The binder, an antibody Fv, covered a mixed surface on NAD kinase (nadK) from Syntrophomonas wolfei. Loops near the target's N-terminus presented a phenylalanine among charged residues, a neighbouring helix carried several arginines, and adjacent strands offered hydrophobic side chains and exposed backbone.

Target sequence: MKIILVNNRFKENTEKKAQEIAGQLSALNVEVIIDNGLDEPYAGTVDFIMVLGGDGTMLRAARRYGQRAIPVLGVNMGTVGFLSNIEINELAEYLPLILREEYSLEARMMLEVAVFQQQSLLTRVFCLNELLLRSNSPRMLSFALEISGQKLEPYRGDGLIVSTTTGSTAYSLSAGGPIADPQLDAFIVTPVASHIINKRPLVVSPEREISLHLLEEREAIIGIDGQIKMDFGAENRVLIKRAPHPLLMVNLKAKPFFTSIDRSLQRQ

Starting Fv: VH: EVQLVQSGAEVKKPGASVKVSCKASGYTFTNYWIHWVRQAPGQGLEWIGGINPSGGYTTYRRKFQGRVTMTADTSTSTVYMELSSLRSEDTAVYYCTRDYESTYLVSPDYWGQGTLVTVSS VL: DVQVTQSPSSLSASVGDRVTITCRSSQSLADSYGDTFLSWYLHKPGKAPQLLIYGISNRFSGVPDRFSGSGSGTDFTLTISSLQPEDFATYYCLQGTHQPYTFGQGTKVEIK

A model of the two together, with the target as the first chain:
């Protein structure tokens, strides 16, 4: 069995814990590849991905590996979030189940985001939570939203969020979007500080294509999962689709979404 | 072996432009950002900006906006930094360095050898 | 811009001494997920900067165990447990969380 161990090297004292876990796995004849997020993703074939950290580490792992259809387990190392399944002190208890592949998988929709300058593709990224379009100046934005070629009336405000259902409890929630069941596939389109009263959050079929562009020259940013930022201007357009593959999240320990909502949100 | 090899020293007059190259080898060029950092004589290090060679996306420190242009040639695995309207305070050693992360400057691990640009009348 | 201030600006030390350098930022260097992009560099004249520590406390590959980093929020420390002859250099911290990315002004470590 070959495992990628995704480590968060952006918090204090994580290296020792990652090495200890890698040692435990190696003692069970598991081949371990440690991914510290500093280099290219491991390209070889693996059976399982173990993510050591909170939601931020899981988001990075999803962008690195989520399109490869490999089971991904979130192991919480401190702060309770929405994307971890087990705690680090429970890992020894669950290792036998992992090795025997005795777990279920939950598919989580991802976004495919393509950013263009005029007609040229600048970059393509995948994300688990959301794309944010926001102003990068004191001035508000004027921008166009198209859903499968259908132009909505122009938006005016600080920006817009296009999230997955998994991302409904992230920035979208703070901006007034609904909490969505992460088992649903949908886009949630949430305005940020809109100056147009009738611009409400939209829930959109995952089969739609969403396009955004500015209507005036302004300094704006595209944000991805709160971790990737790209300058965005009047010559740019972003296209958003459902990604070809969902993130396959491992479920070892029951975490009922609805009964745990208040607890998980309070700890954010 | 990862290497970043820069072009040689330049002497320029005020108002001129300079173009410094940074040739990358030993890794997948388009997977890493290239950032530029300079050090003026007797001063500390100063970040100038960066480029993603995949698509040519750039970000610049505001004080250089309008004077700096970064480009990438994927066929030669080379990044260029051009600084225009040179002033005496632009005299510095200019370094290129790589980093994987797109939004944060996390661990610039490999650096070019540096290019001295001297601006004098 | 996020200002990053190192202390001291210079120090004199002998081989074998323990050296501590601090780096203080004008605002938190943690992102919304608590991740912190604070790194430390060694720089000698005529050479490129060398990465020592990234993510507060992680030694870069090949960096000796005598180098360690710690801190959180706005306050960070580089420690050299037993100074060696090759460690006489200028040290910089770098905050990479907020654009524009900014270096500390540097700390020159000189032989006593």

Binder residues are marked HC (heavy chain) or LC (light chain) and numbered sequentially along each chain. All structures were computed, and each verdict came from a prediction of the interface, with no affinity ever measured. Each variant was built on the best design so far, called the parent, and compared with it.

## Variant 1: HC S102G + LC D35E

HC Ser102 grazed target Ile228. LC Asp35, in CDR-L1, hydrogen-bonded to target Asn8, lay against Phe10 and formed salt bridges with Lys11 and Arg60. Predicted affinity decreased sharply, and the starting design remained the parent. The variant could not be placed reliably on the target. Since HC Gly102 was tolerated elsewhere, the likelier cause was the glutamate, which kept the charge but may have been too long for this polar network.

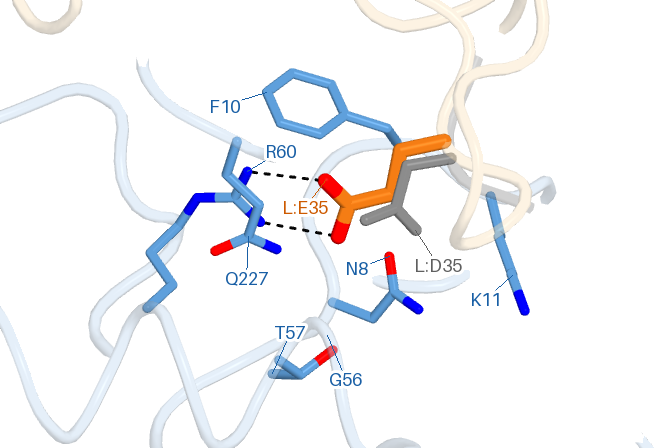
LC D35E, with the old side chain in gray, the new one in orange, and target residues including Asn8, Phe10, Lys11 and Arg60 in blue. Each close-up shows one of several predicted models, with close polar atoms joined by dashes; the description keeps to bonds found in a majority of the models.

## Variant 2: HC S102G + V106G

In CDR-H3, HC Ser102 lightly touched target Ile228, and HC Val106 rested on target Phe10. The modelled interaction got stronger, and both edits were carried forward. Neither glycine made much contact, but HC Glu101 gained a salt bridge to target Arg60, and HC Tyr104 a hydrogen bond to the target's Gly226 backbone. The edits may have let the loop reposition these neighbours.

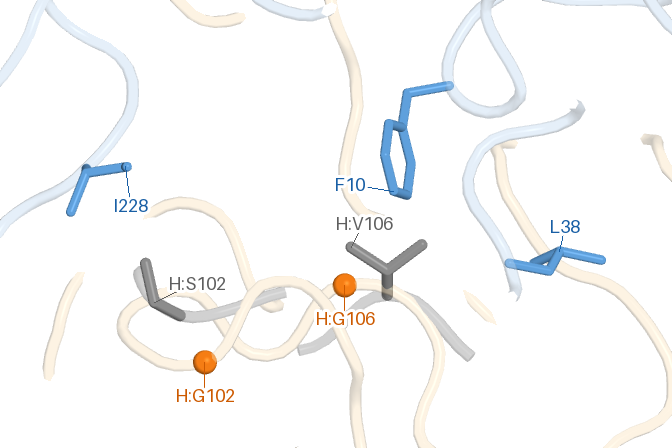
HC S102G + V106G with target Phe10, Leu38 and Ile228.

## Variant 3: HC T28R + G106V

HC Thr28, in CDR-H1, hydrogen-bonded to target Glu40, while HC Gly106 brushed target Phe10. Together the edits decreased predicted affinity, so neither was kept. HC Val106 returned to Phe10, but HC Arg28 scarcely reached Glu40, and the bridge from HC Glu101 to target Arg60 disappeared. Either polar loss could have contributed. Placing an opposite charge near Glu40 had not produced a salt bridge.

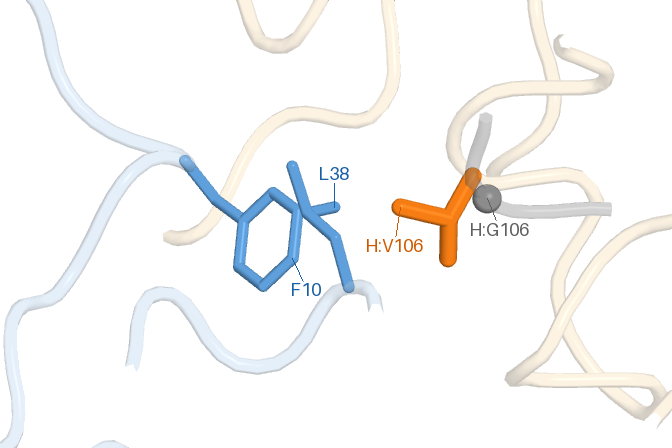
HC G106V beside target Phe10 and Leu38.

## Variant 4: HC G106V + LC G34S

HC Gly106 had only slight contact with target Phe10, and the backbone of LC Gly34, in CDR-L1, hydrogen-bonded to target Lys11. Predicted affinity increased, making this variant the parent. HC Val106 now had no stable partner, LC Ser34 only skimmed target Phe10 and Lys11, and HC Glu101 lost its bridge to target Arg60. The contacts did not explain the gain.

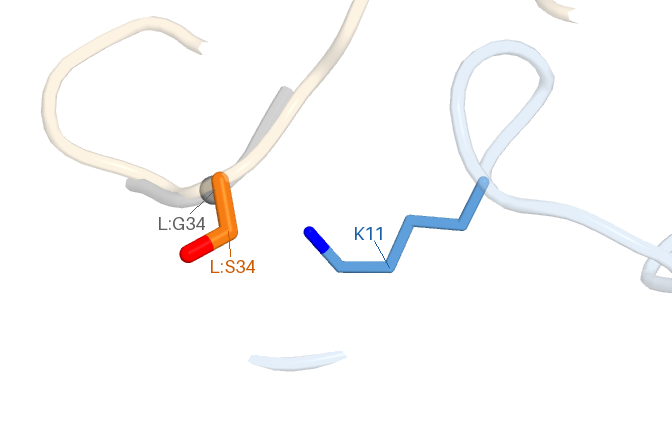
LC G34S next to target Lys11.

## Variant 5: HC S54Y + LC S34G

HC Ser54, in CDR-H2, sat just within reach of target Leu122, as LC Ser34 did of target Phe10 and Lys11. The result was a weaker modelled interaction, and the parent stayed. HC Tyr54 lay against target Thr123, HC Thr28 gained a hydrogen bond to target Glu40, and LC Gly34 kept the serine's faint contacts. The added contacts brought no net benefit, and the cause of the decline was unclear.

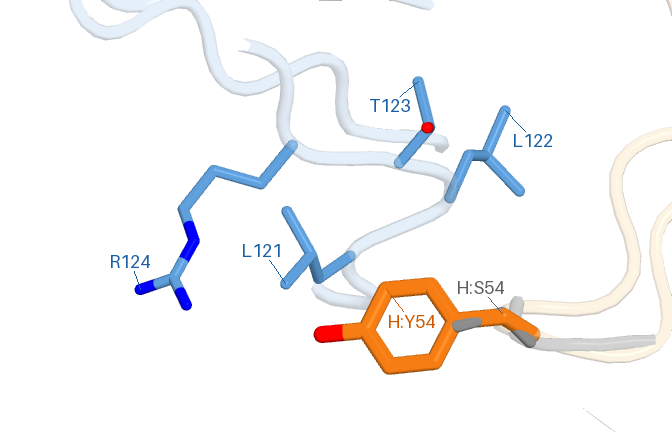
HC S54Y with target Leu121, Leu122, Thr123 and Arg124.

## Variant 6: LC Y33W + S34G

LC Tyr33 nestled against target Asp55, Gly56, Leu59 and Gln227. It hydrogen-bonded to the target's Asp225 backbone and, through its own backbone, to Lys11. LC Ser34 grazed target Phe10 and Lys11. Predicted affinity probably decreased, and the edits were dropped. Both new residues reproduced the old contacts, suggesting that the larger indole ring found nothing extra in a site already served by tyrosine.

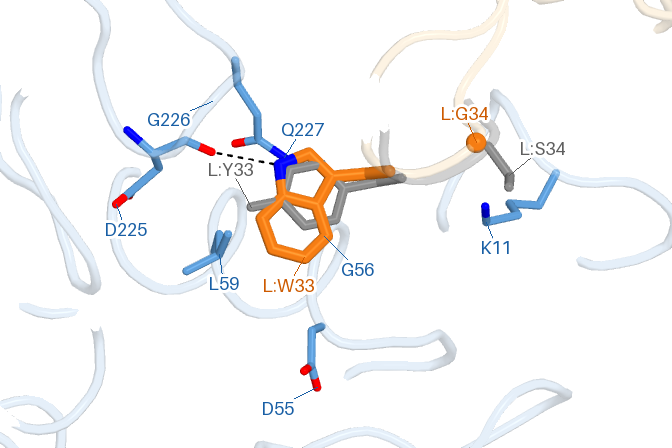
LC Y33W + S34G among target Lys11, Asp55, Gly56, Leu59, Asp225 and Gln227.

## Variant 7: HC G102D + V106F + LC S32D + S34G

HC Gly102 and Val106 had no persistent target contacts. LC Ser32 brushed target Gly226, and LC Ser34 brushed target Phe10 and Lys11. The modelled interaction got slightly stronger, and all four edits passed into the parent. None of the new residues engaged the target firmly, although HC Leu105 came to lie against target Arg60. The gain may have reflected a change in loop shape and could not be assigned to one edit.

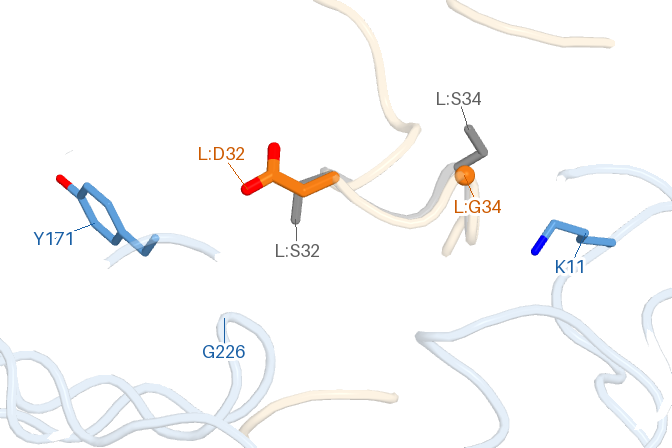
LC S32D + S34G with target Lys11, Tyr171 and Gly226.

## Variant 8: HC G55L + Y104Q

HC Gly55, in CDR-H2, skimmed target Leu121 and Leu122. HC Tyr104, in CDR-H3, pressed against target Arg60, Gln227 and Ile228 and hydrogen-bonded to Gln227. A large decrease in predicted affinity left the parent in place.

HC Leu55 contacted target Leu121, Leu122 and Thr123. HC Gln104 lay on target Ile228 and Lys229, bonding to the latter's backbone, but gave up Arg60 and Gln227. Also lost were the links from HC Tyr57 to target Asp231, HC Glu101 to target Arg64, and HC Leu105 to target Phe10. Removing the aromatic ring, distorting CDR-H2 by replacing its glycine, or both could have been responsible.

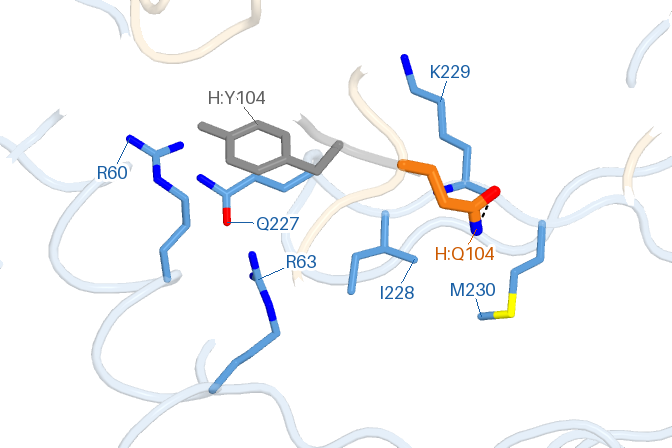
HC Y104Q with target Arg60, Gln227, Ile228 and Lys229.

## Variant 9: HC W33Y + LC H98D

Neither HC Trp33, in CDR-H1, nor LC His98, in CDR-L3, touched the target consistently. This pair increased predicted affinity and was retained. LC Asp98 formed a salt bridge with target Lys229, while HC Tyr33 remained unengaged. HC Thr103 gained a hydrogen bond to the same lysine's backbone, though HC Glu101 lost its bridge to target Arg64. The new charge pair was a plausible source of the gain, but the edits were not tested separately.

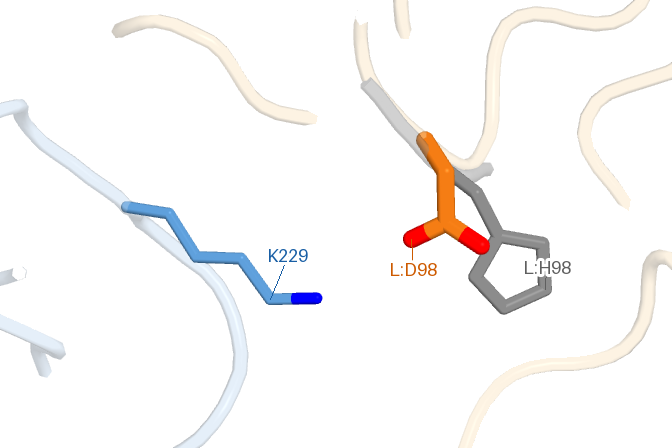
LC H98D beside target Lys229.

## Variant 10: HC L105F + F106Y

HC Leu105 rested on target Phe10 and Arg60 and bonded through its backbone to Arg9. HC Phe106 had no regular target partner. Predicted affinity was essentially unchanged, as was the parent. HC Phe105 met target Phe10, Gly37 and Leu38, while HC Tyr106 stayed unengaged. HC Tyr104 gained hydrogen bonds to target Gly56 and Arg60, possibly offset by losses that included the salt bridge from HC Arg62 to target Glu219.

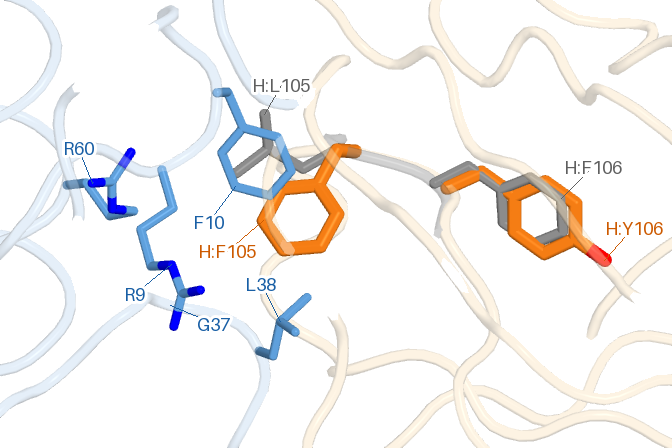
HC L105F + F106Y with target Arg9, Phe10, Gly37, Leu38 and Arg60.

## Variant 11: HC Y57W + D102G

HC Tyr57, in CDR-H2, lay across target Leu122 and Met230 and hydrogen-bonded to the Asp231 backbone. HC Asp102 touched target Ile228. The modelled interaction held about level, and the edits were not adopted. HC Trp57 spread onto target Thr123 and Asp231 without the hydrogen bond, HC Gly102 left Ile228, and HC Glu101 regained target Arg64. The gains and losses appeared to cancel.

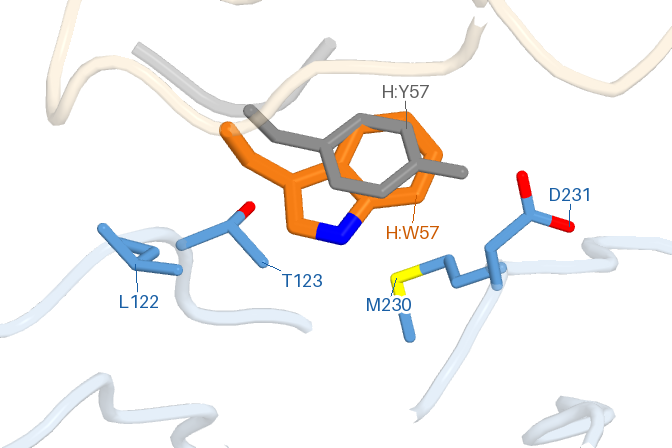
HC Y57W against target Leu122, Thr123, Met230 and Asp231.

## Variant 12: HC D99E + D102G

HC Asp99, near the base of CDR-H3, had no lasting target contact, whereas HC Asp102 leaned on target Ile228. Predicted affinity hardly moved, so the parent stood. Neither replacement engaged the target. HC Thr103 picked up Ile228, perhaps compensating locally, while HC Tyr32 and Arg98 lost their polar links to target Asp39 at no evident net cost.

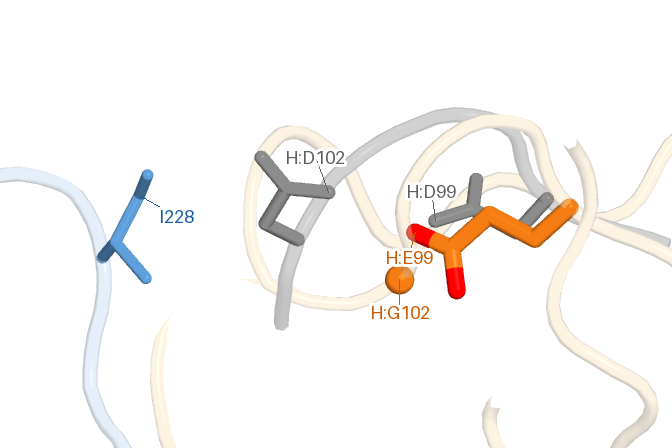
HC D99E + D102G with target Ile228.

## Variant 13: LC S57T

LC Ser57, in CDR-L2, made glancing contact with target Glu12 and Asn13. The modelled interaction was about as strong as before, and serine was retained. LC Thr57 sat against target Glu12 and hydrogen-bonded to the Asn13 backbone, while several HC contacts came and went. Closer contact with this polar loop seemed to be worth little overall.

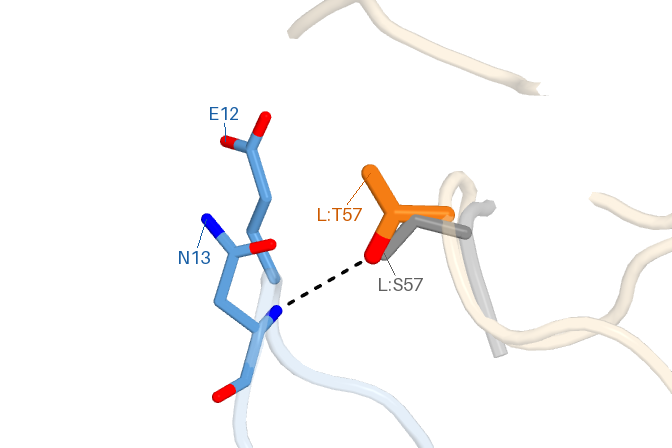
LC S57T beside target Glu12 and Asn13.

## Variant 14: HC D102G + L105F

HC Asp102 contacted target Ile228. HC Leu105 lay on target Phe10 and Arg60, with a backbone hydrogen bond to Arg9. The modelled interaction got stronger, and this variant became the parent.

HC Gly102 made no stable contact, and HC Phe105 settled against target Phe10. HC Thr103 now bonded backbone to backbone with target Lys229, and HC Tyr104 gained contact with target Arg60. Each edit had appeared in other combinations without benefit, so they may have cooperated, with a flexible glycine letting the loop meet both the aromatic ring and the strand.

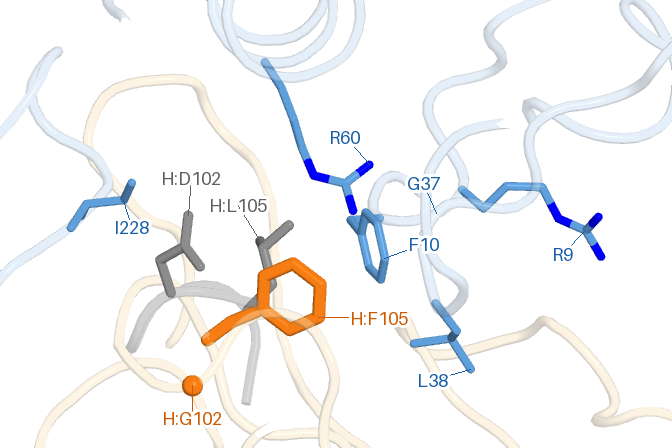
HC D102G + L105F with target Arg9, Phe10, Arg60 and Ile228.

## Variant 15: HC F106Y + LC S57T

HC Phe106 lacked a consistent target partner, and LC Ser57 grazed target Glu12 and Asn13. No appreciable change in predicted affinity followed, and neither edit was kept. Both replacements were as loosely engaged as the residues they replaced, although HC Phe105 gained contact with target Arg60. These conservative edits apparently left the main interface alone.

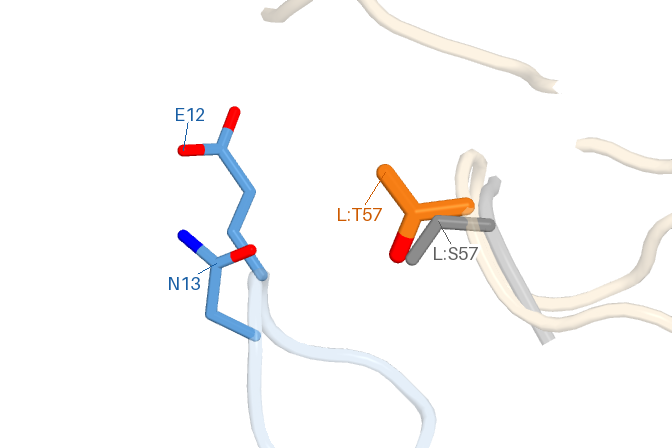
LC S57T with target Glu12 and Asn13.

## Variant 16: HC F106Y + S107A

HC Phe106 had no lasting hold on the target, and HC Ser107 brushed target Leu38. The modelled interaction got weaker, and the parent was retained. HC Ala107 still brushed Leu38, while HC Tyr106 met target Arg9 and Phe10 and hydrogen-bonded to Arg9. However, HC Thr103 lost its backbone pairing with target Lys229, and HC Tyr104 lost its contact with target Arg60 and its bond to Gln227. The loop may have shifted unfavorably. F106Y had been tolerated in other pairs, which cast suspicion on S107A or the combination.

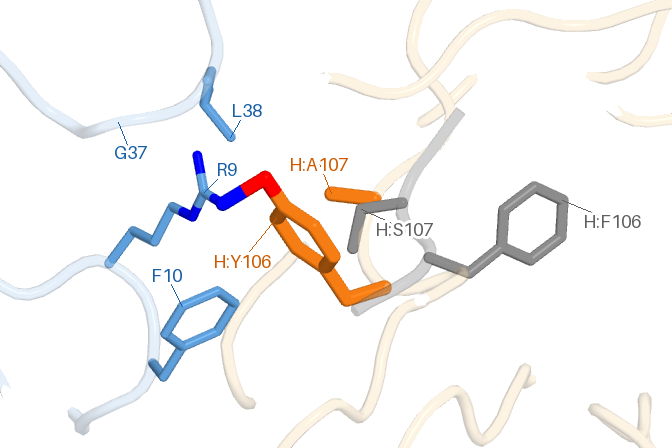
HC F106Y + S107A near target Arg9, Phe10, Gly37 and Leu38.

## Variant 17: HC Y57W + G102S + F105L

HC Tyr57 covered target Leu122 and Met230 and bonded to the Asp231 backbone. HC Gly102 had no fixed partner, and HC Phe105 rested on target Phe10. Predicted affinity decreased steeply, and all three edits were discarded. HC Trp57 kept the packing but lacked the hydrogen bond. HC Ser102 only grazed target Val125 and Ile228, and HC Leu105 left Phe10. The backbone pairing of HC Thr103 with target Lys229 and the contact of HC Tyr104 with target Arg60 also vanished. Disruption of CDR-H3 seemed likely, though the tryptophan could have contributed.

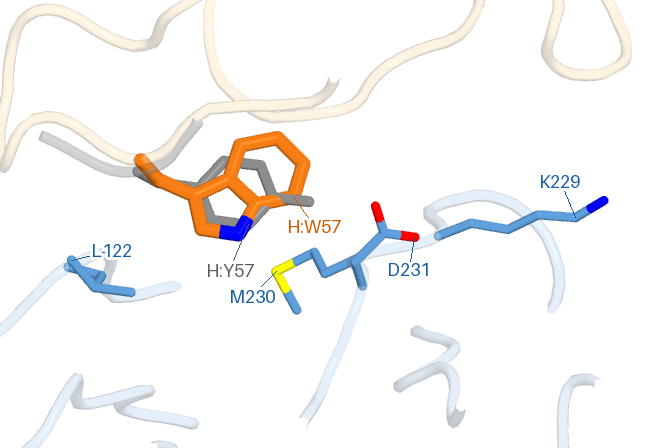
HC Y57W with target Leu122, Lys229, Met230 and Asp231.

## Variant 18: LC G55W

LC Gly55, in CDR-L2, lightly touched target Arg9 and Phe10. This single edit made the modelled interaction far weaker and was rejected. No dependable arrangement of the complex emerged, so new contacts could not be assigned. There was probably no room for an indole so close to the target loop.

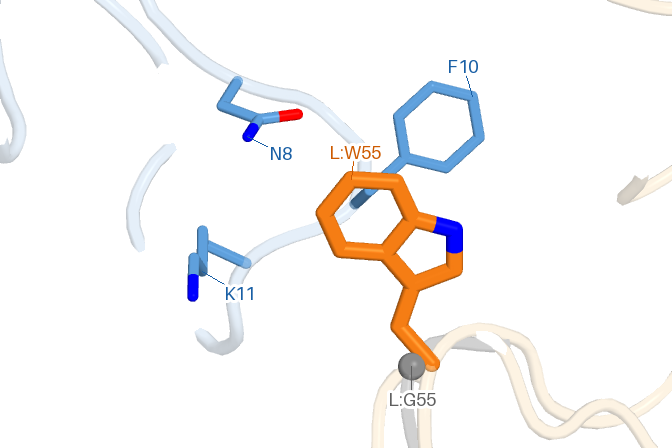
LC G55W, with the old binder overlaid on the new pose, near target Asn8, Phe10 and Lys11.

## The final design

Variant 14 was the best overall, with a far stronger modelled interaction than the starting design and a confidently predicted interface. Its net edits were HC W33Y + S102G + L105F + V106F and LC S32D + H98D.

Final Fv: VH: EVQLVQSGAEVKKPGASVKVSCKASGYTFTNYYIHWVRQAPGQGLEWIGGINPSGGYTTYRRKFQGRVTMTADTSTSTVYMELSSLRSEDTAVYYCTRDYEGTYFFSPDYWGQGTLVTVSS VL: DVQVTQSPSSLSASVGDRVTITCRSSQSLADDYGDTFLSWYLHKPGKAPQLLIYGISNRFSGVPDRFSGSGSGTDFTLTISSLQPEDFATYYCLQGTDQPYTFGQGTKVEIK

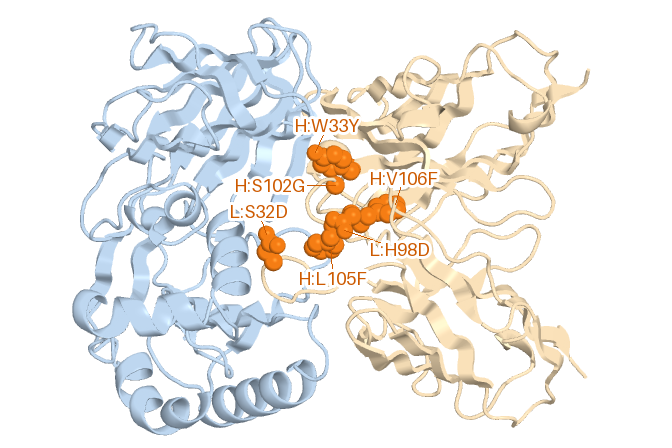
The whole final complex, with the target in pale blue, the binder in pale orange, and side chains that differ from the start as orange spheres.

## What the predictions favored

The predictions favored aromatic rings around target Phe10, supplied by HC Phe105, LC Phe37 and LC Tyr54, with closely fitted polar groups alongside. A short acid at LC position 35 reached target Asn8 and Lys11, LC Asn58 bonded to target Arg9, and LC Tyr33 spanned the target's helix and the Asp225 loop.

Along the target strand from Gln227 to Asp231, the preferred arrangement used tyrosines at HC positions 57 and 104, each able to both pack and hydrogen-bond. Between them on the strand, HC Thr103 paired with the target backbone, in a loop that did best with HC Gly102 and Phe105 together. Complementary charges completed the modelled interface: LC Asp98 with target Lys229, HC Glu101 with target Arg60 and Arg64, HC Arg62 with target Glu219, and HC Arg98 with target Asp39.

The clearest thing to avoid was bulk at LC Gly55. Combined edits also argued against lengthening LC Asp35, replacing HC Tyr104, or enlarging HC Ser54 or Gly55, and tryptophan offered no predicted advantage over the interface tyrosines it replaced. Extra contact at an edited residue was a poor guide by itself, because the predictions appeared to depend as much on where the neighbouring loop residues ended up.